Engineer: The target is a bacterial rhodanese-related sulfurtransferase: MSKPDDLDWLMQWYLSQCDEDWEHQFGVTIDTLDNPGWSLSVDLDGTILEGLAFLPVYEGVSEPEQSVQGLDGDVPWLVCRVEGPKFKGWCGPRDLGRLISTFRVWVEAVN
The starting design is a 70-residue minibinder: QNLSPAGMAKVEALLREAQAFHRQGAKSPELDDKVVALFKALTDDERQVFLRPYRVFRKALKAEEAAANQ

Backbone model:
């Protein structure tokens, strides 16, 4: 069997946080980057994840300030960390699935 | 509320440990581990019961912090 769809998982996680109040202030944002690439921002306010440790993830980059702005869009890269009350991730143009999966792995580790 | 007394006890234990964790500025690795372990022990129904009082606490604590910074 193929693995579960990460996008469907993200939608279900978001819905599990909705209580007719939280989603008026907080949520999930997916955006494009001009690298090119993608970003993901997840509000952690009022979730069980708020304040819990997350070990930052760096793939395809050596340091947070080093950019592998590939002229070739085939170079995979991914940066994830918690910044204040937010999970933040950035990735290459083909890496959005891995970015969502990285958040999912963290949430499932505390579930 | 439809939880058994045992289920409510688990929710209350997690609420106590989550409150301690956040009052200490979310800096205690021992409390991080305790909060995760207690949350993992909850059923989906117990987690739903936990969420509302947890958010009431978090709102109140953030309001206290905001007032202290004025």
């Amino acid at each position: 069997m193929s693995k579960p769809d990460d996008l469907d998982w993200l939608m279900q996680w978001y819905l599990s946080q909705c209580d007719e109040d939280w989603e008026h202030q907080f949520g999930v944002t997916i955006d494009t980057l001009d690298n090119p690439g993608w970003s993901l921002s997840v509000d952690l306010d009022g979730t069980i994840l708020e304040g819990l440790a997350f070990l930052p993830v760096y793939e395809g980059v050596s340091e947070p300030e080093q950019s592998v702005q590939g002229l070739d869009g085939d170079v995979p890269w991914l940066v994830c960390r918690v910044e204040g009350p937010k999970f933040k991730g950035w990735c290459g143009p083909r890496d959005l699935g891995r970015l969502i999966s990285t958040f999912r792995v963290w949430v499932e580790a505390v579930n | 509320q439809n939880l058994s007394p045992a289920g409510m006890a688990k929710v209350e234990a997690l609420l106590r440990e989550a409150q301690a964790f956040h009052r200490q500025g979310a800096k205690s690795p021992e409390l991080d581990d305790k909060v995760v372990a207690l949350f993992k022990a909850l059923t989906d129904d117990e987690r739903q019961v936990f969420l509302r009082p947890y958010r009431v606490f978090r709102k109140a604590l953030k309001a206290e912090e905001a007032a202290a910074n004025q």
Where do they meet?

Analyst: The binder's three helices cover a target loop from Asp45 to Ala53, with the target's Gln17, Asp19 and Trp22 on one flank and its C-terminal Ala109 to Asn111 on the other. All structures and binding effects here are computed, not measured, and may be mistaken. Each binder mutant is compared with the parent, the best design so far.

Engineer: Does the Y54F mutant hold on to the target more tightly?

Analyst: Seemingly not; its predicted grip loosens sharply. Tyr54, in helix 3, rests against target Gly46 and hydrogen-bonds to the backbone of target Thr47. Phenylalanine lacks only the hydroxyl, yet the mutant has no reliable pose, suggesting that this bond is an anchor.

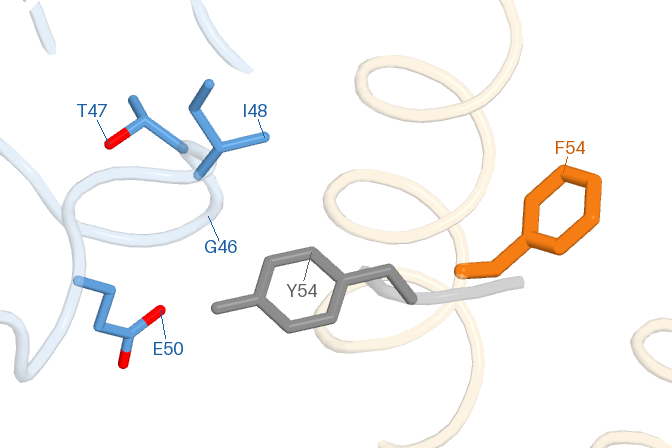
Y54F, with the old side chain gray, the new one orange, and target Gly46, Thr47, Ile48 and Glu50 blue. Throughout, dashed lines are the polar contacts of just the one model drawn; the text follows the consensus of the predictions, so the two can differ.

Engineer: After A26L, how well does this binder bind?

Analyst: Much less well, the prediction says. Ala26 sits in a binder loop without a consistent target contact, and the mutant cannot be placed with confidence. Leucine may be too bulky there, but the contacts don't settle it.

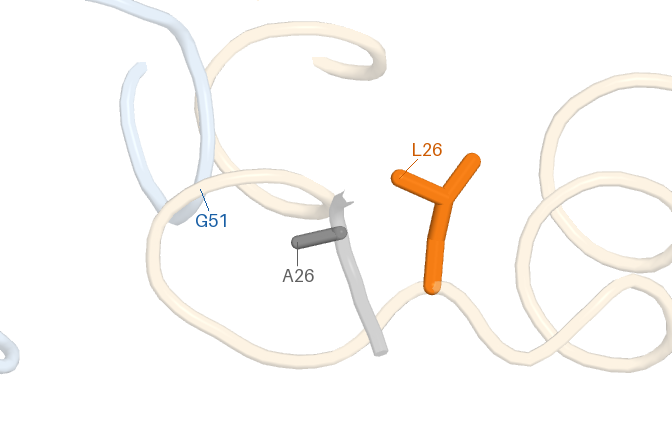
A26L, overlaid on the parent's pose, near target Gly51.

Engineer: Characterise the binding outcome of R47H+R55T.

Analyst: Severely impaired predicted binding, with no dependable pose. In helix 3, Arg47 only grazes target Asn111. Arg55, however, forms a salt bridge with target Asp19, hydrogen-bonds to target Gln17 and Gly46, and lies against target Trp22. Short, neutral threonine probably cannot sustain that network, though neither mutation is isolated.

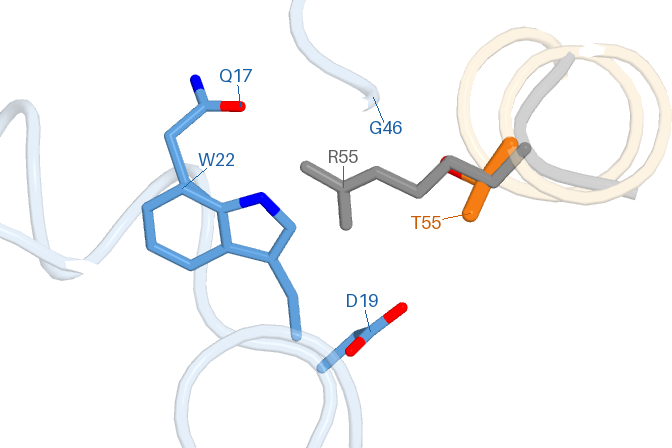
R55T, overlaid on the parent's pose, with target Gln17, Asp19, Trp22 and Gly46.

Engineer: Would F39L be a step backward?

Analyst: Yes, modelled binding worsens greatly. Phe39, in helix 2, presses against target Ile48 and Asn111, whereas leucine leaves the binder's placement uncertain. Being hydrophobic is apparently insufficient; the site may need a broad ring.

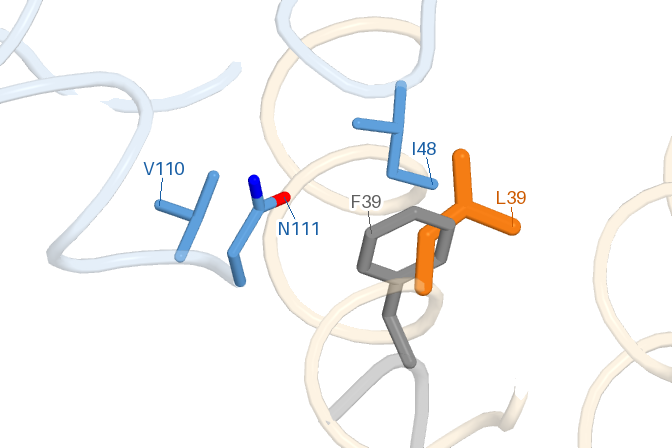
F39L, overlaid on the parent's pose, with target Ile48, Val110 and Asn111.

Engineer: Does H22S+R47H tighten the hold?

Analyst: Seemingly not; the computed grip is far looser, and no convincing pose emerges. In the parent, His22 of helix 1 just brushes target Glu50, as Arg47 does target Asn111. Such light contacts don't explain the loss. R47H appears in both this pair and the earlier one, but never alone.

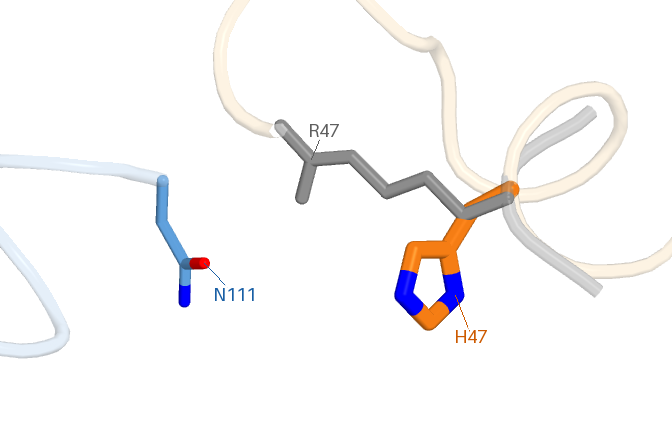
R47H, overlaid on the parent's pose, beside target Asn111.

Engineer: How well does it bind after F39Y+K40R?

Analyst: Much better than before, by prediction, and this mutant becomes the parent. Tyr39 keeps the ring against target Ile48 and contacts target Val110 in place of Asn111. Arg40 lies along target Val110 and Asn111 as lysine did, though this model lacks lysine's hydrogen bond to the target's Ala109 backbone. The larger side chains may fit the target's C-terminus better, but the credit belongs to the pair.

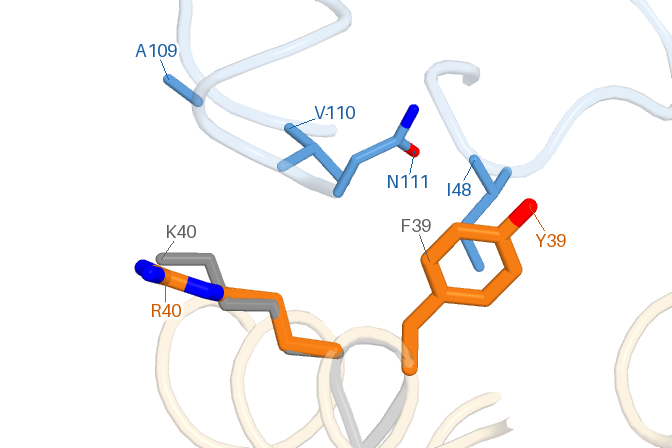
F39Y+K40R with target Ile48, Ala109, Val110 and Asn111.

Engineer: What is the binding outcome of R40T?

Analyst: Heavily impaired binding is predicted. Threonine touches target Asn111 and hydrogen-bonds to the target's Val110 backbone, but gives up arginine's packing against that valine. Binder Arg47 gains a hydrogen bond to target Asn111, while binder Asp32 stops packing against target Leu52. The new bonds apparently cannot replace a long, positive side chain.

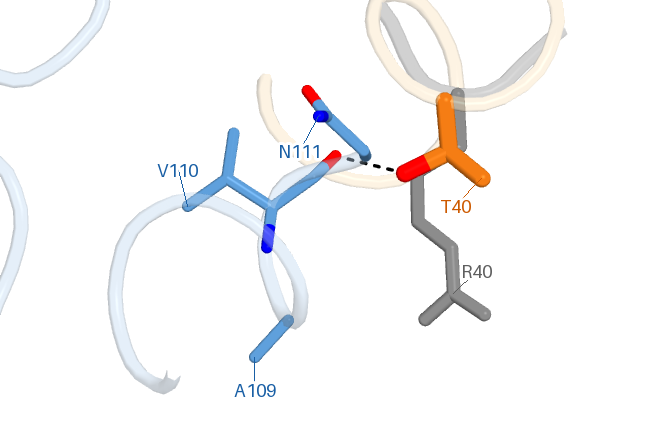
R40T with target Ala109, Val110 and Asn111.

Engineer: Would D32N set the binder back?

Analyst: No, it is a predicted step forward, and it is carried into the parent. Asn32, in helix 2, meets target Leu52 and hydrogen-bonds to the target's Ala53 backbone, just as aspartate did. The contacts don't explain the gain; shedding a negative charge beside a hydrophobic residue on an acidic target may help.

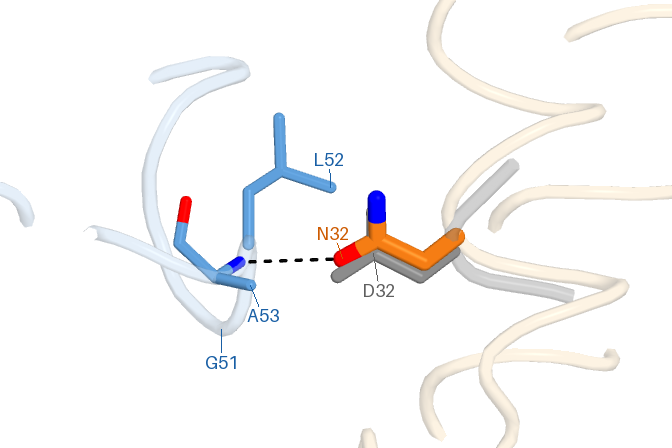
D32N with target Gly51, Leu52 and Ala53.

Engineer: Does the N32L mutant grip more tightly?

Analyst: Seemingly not; its modelled grip slackens badly. Leucine cannot make the hydrogen bond to target Ala53 and hardly reaches target Leu52. Binder Phe21, His22 and Ala26 also lose contacts with target Glu50 or Gly51, although binder Leu51 picks up target Gln17. Asparagine's bond may hold this whole edge in place.

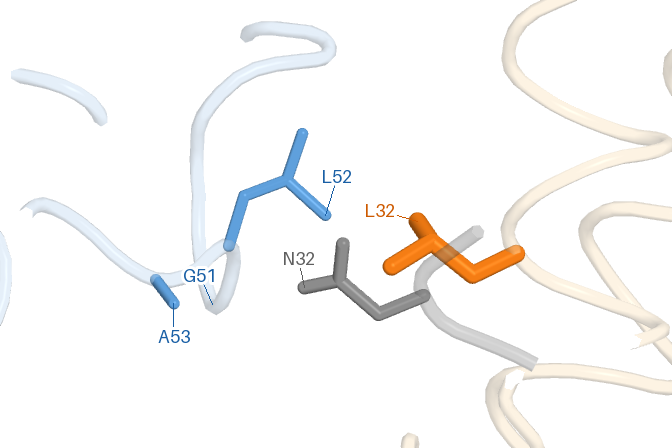
N32L with target Gly51, Leu52 and Ala53.

Engineer: After Y39H+R40K, how good is binding?

Analyst: It is expected to be much weaker. His39 keeps target Ile48 but loses Val110. Lys40 still lies against target Val110 and Asn111, but lacks the bond to the target's Ala109 backbone that arginine makes in the current parent. Binder Phe21 and His22 lose contacts with the target loop, while binder Leu51 gains target Gln17. Either mutation could be responsible.

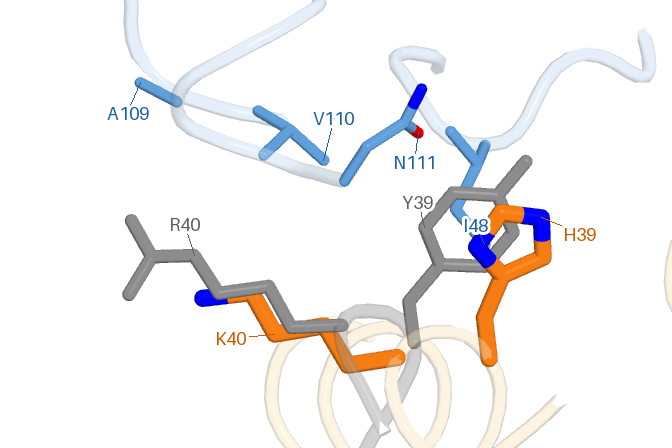
Y39H+R40K with target Ile48, Ala109, Val110 and Asn111.

Engineer: Characterise the outcome of F21S+R55P.

Analyst: Greatly impaired binding in the prediction, with no trustworthy pose. Serine removes the helix 1 ring that covers target Gly51 and Leu52. Proline removes Arg55's hydrogen bonds and its salt bridge to target Asp19, and may also distort helix 3. Their shares cannot be separated.

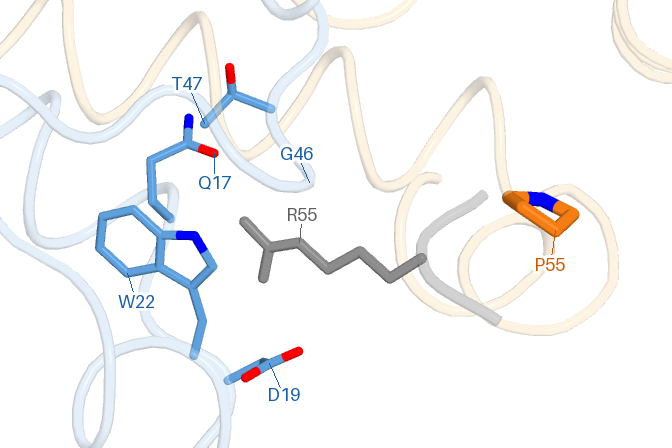
R55P, overlaid on the parent's pose, with target Gln17, Asp19, Trp22 and Gly46.

Engineer: Is R47K a step backward?

Analyst: No, computed binding improves, and this is the new parent. Lys47 only skims target Asn111, like arginine before it. The gains lie elsewhere: binder Tyr39 now meets target Asn111, and binder Arg40 hydrogen-bonds to the target's Glu108 backbone. The slimmer lysine may give its neighbours room to settle.

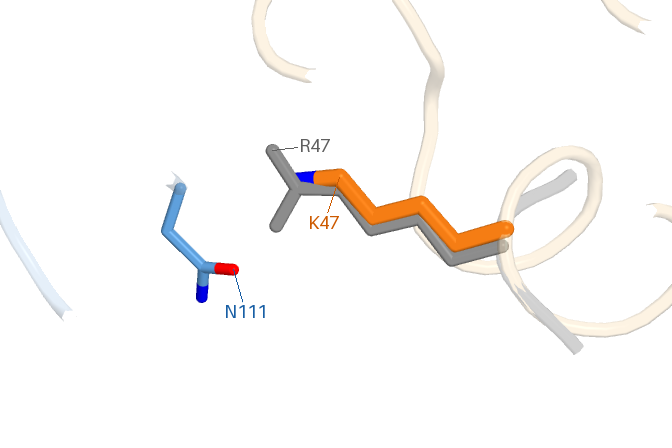
R47K beside target Asn111.

Engineer: Does L51F give a tighter hold?

Analyst: Seemingly not; the predicted grip stays similar, so the parent stands. Leu51, in helix 3, has only glancing contact with target Ser16 and Gly46, while phenylalanine settles against target Thr47 and Ile48. The extra packing brings no evident benefit.

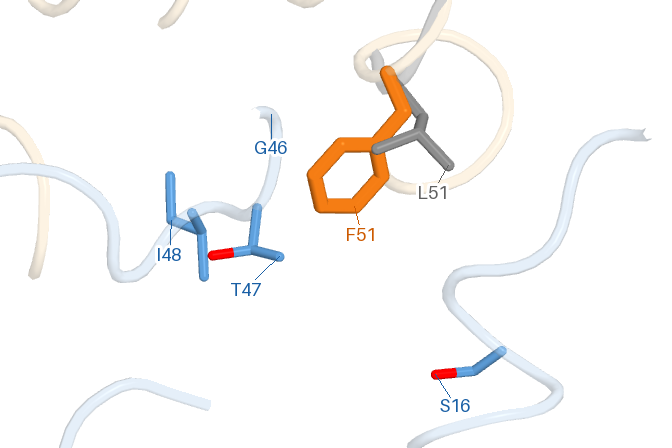
L51F with target Ser16, Gly46, Thr47 and Ile48.

Engineer: With V35I, how well does the binder bind?

Analyst: About as well as before, by the prediction, and valine stays. Either side chain at this helix 2 position only brushes target Ile48 and Leu52. The added carbon makes no firm contact, and neighbouring Val36 loses its own with target Leu52.

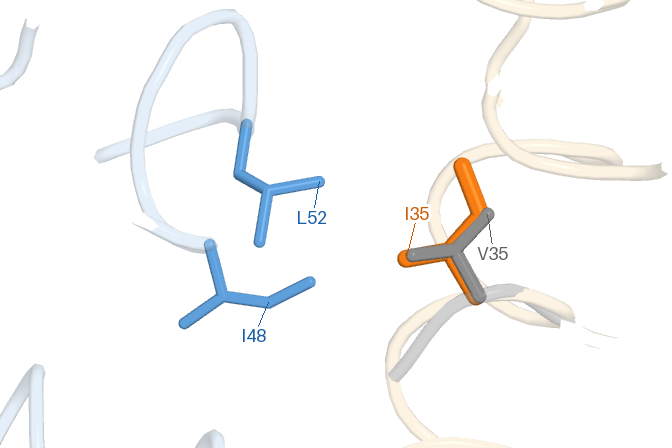
V35I with target Ile48 and Leu52.

Engineer: Describe the binding outcome of Y54V+R58H.

Analyst: Strongly impaired modelled binding, without a well-defined pose. Valine has neither the ring nor the hydroxyl that Tyr54 sets against target Gly46 and Thr47. Histidine, shorter and mostly neutral, is unlikely to preserve Arg58's salt bridge to target Glu50. Y54F suggests that losing tyrosine could suffice, leaving the cost of R58H unknown.

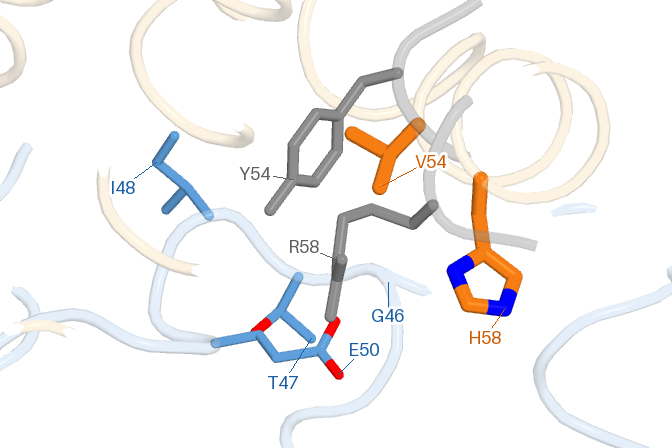
Y54V+R58H, overlaid on the parent's pose, with target Gly46, Thr47, Ile48 and Glu50.

Engineer: Would F21Y be a step backward?

Analyst: Yes, predicted binding worsens. Tyrosine keeps the packing against target Gly51 and Leu52 and adds a hydrogen bond to that glycine's backbone, but binder Asn32 loses its packing against target Leu52. The bond may not repay that disturbance and the cost of stripping water from the hydroxyl.

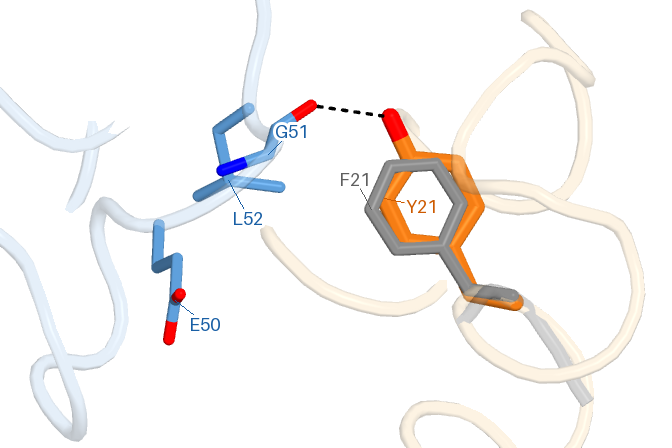
F21Y with target Glu50, Gly51 and Leu52.

Engineer: Does the H22L+N32Q mutant hold on more tightly?

Analyst: Seemingly not; its computed grip is far weaker. Leu22 loses histidine's faint contact with target Glu50 and Gly51. Gln32 retains target Leu52 but misses the bond to target Ala53, perhaps because it is too long. Binder Phe21 and Ala26 leave target Gly51, and binder Arg40 loses target Glu108. New helix 3 contacts with target Gln17 and Asp45 don't compensate, and neither mutation can be blamed alone.

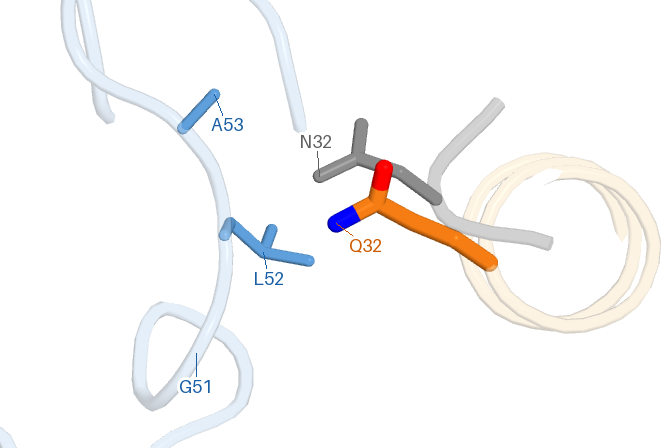
N32Q with target Gly51, Leu52 and Ala53.

Engineer: After V36I, how well does it bind?

Analyst: Binding is expected to stay about the same, so the parent is kept. In helix 2, Val36 touches target Leu52, and isoleucine reaches target Val110 as well. Binder Asn32 loses its packing against target Leu52, so the changes may cancel.

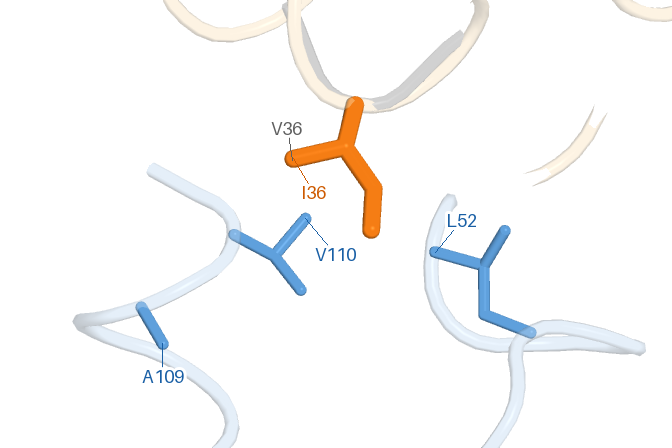
V36I with target Leu52, Ala109 and Val110.

Engineer: Characterise the binding outcome of Y54N.

Analyst: Badly impaired binding is predicted, and the mutant finds no reliable placement. Asparagine can form hydrogen bonds, but is probably too short to reach the target's Thr47 backbone as tyrosine does, and it has no ring to lay over target Gly46 and Thr47.

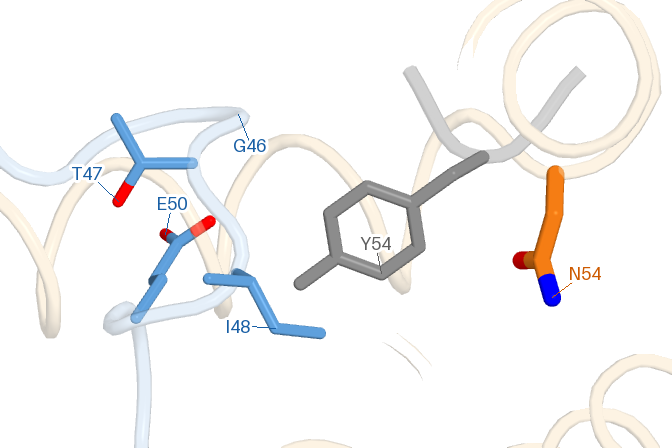
Y54N, overlaid on the parent's pose, with target Gly46, Thr47, Ile48 and Glu50.

Engineer: Which design comes out best overall?

Analyst: The one carrying D32N+F39Y+K40R+R47K, which has a confidently modelled interface and is predicted to bind far better than the start: QNLSPAGMAKVEALLREAQAFHRQGAKSPELNDKVVALYRALTDDEKQVFLRPYRVFRKALKAEEAAANQ

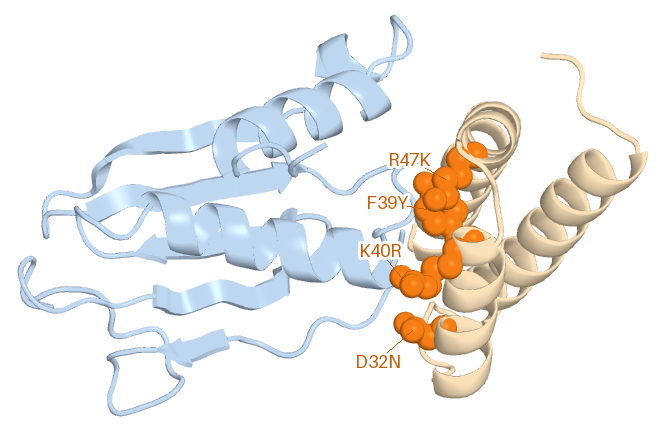
The final complex, with the target pale blue, the binder pale orange, and side chains that differ from the start as orange spheres.

Engineer: What does this target want from a binder?

Analyst: The predictions favor side chains that bond to the backbone of the target's loop while packing against it. Binder position 54 appears to need both tyrosine's reach and its hydroxyl for target Thr47. Position 32 does best with short, neutral asparagine at target Ala53, and position 21 prefers phenylalanine to tyrosine over target Gly51 and Leu52.

At the target's C-terminus, they favor binder Tyr39 and Arg40 together, with Lys47 nearby. Along helix 3, the best model pairs positive charges with the target's acids: Arg55 with target Asp19, Arg58 with target Glu50, Lys59 with target Asp21, and Lys62 with target Asp45 and Glu50, though no mutant isolates any of these bridges.

The predictions argue against replacing binder Tyr54, shrinking positions 39 or 40, or putting leucine at 26 or 32. Extra hydrophobic bulk at binder positions 35, 36 or 51 is tolerated but brings no expected gain.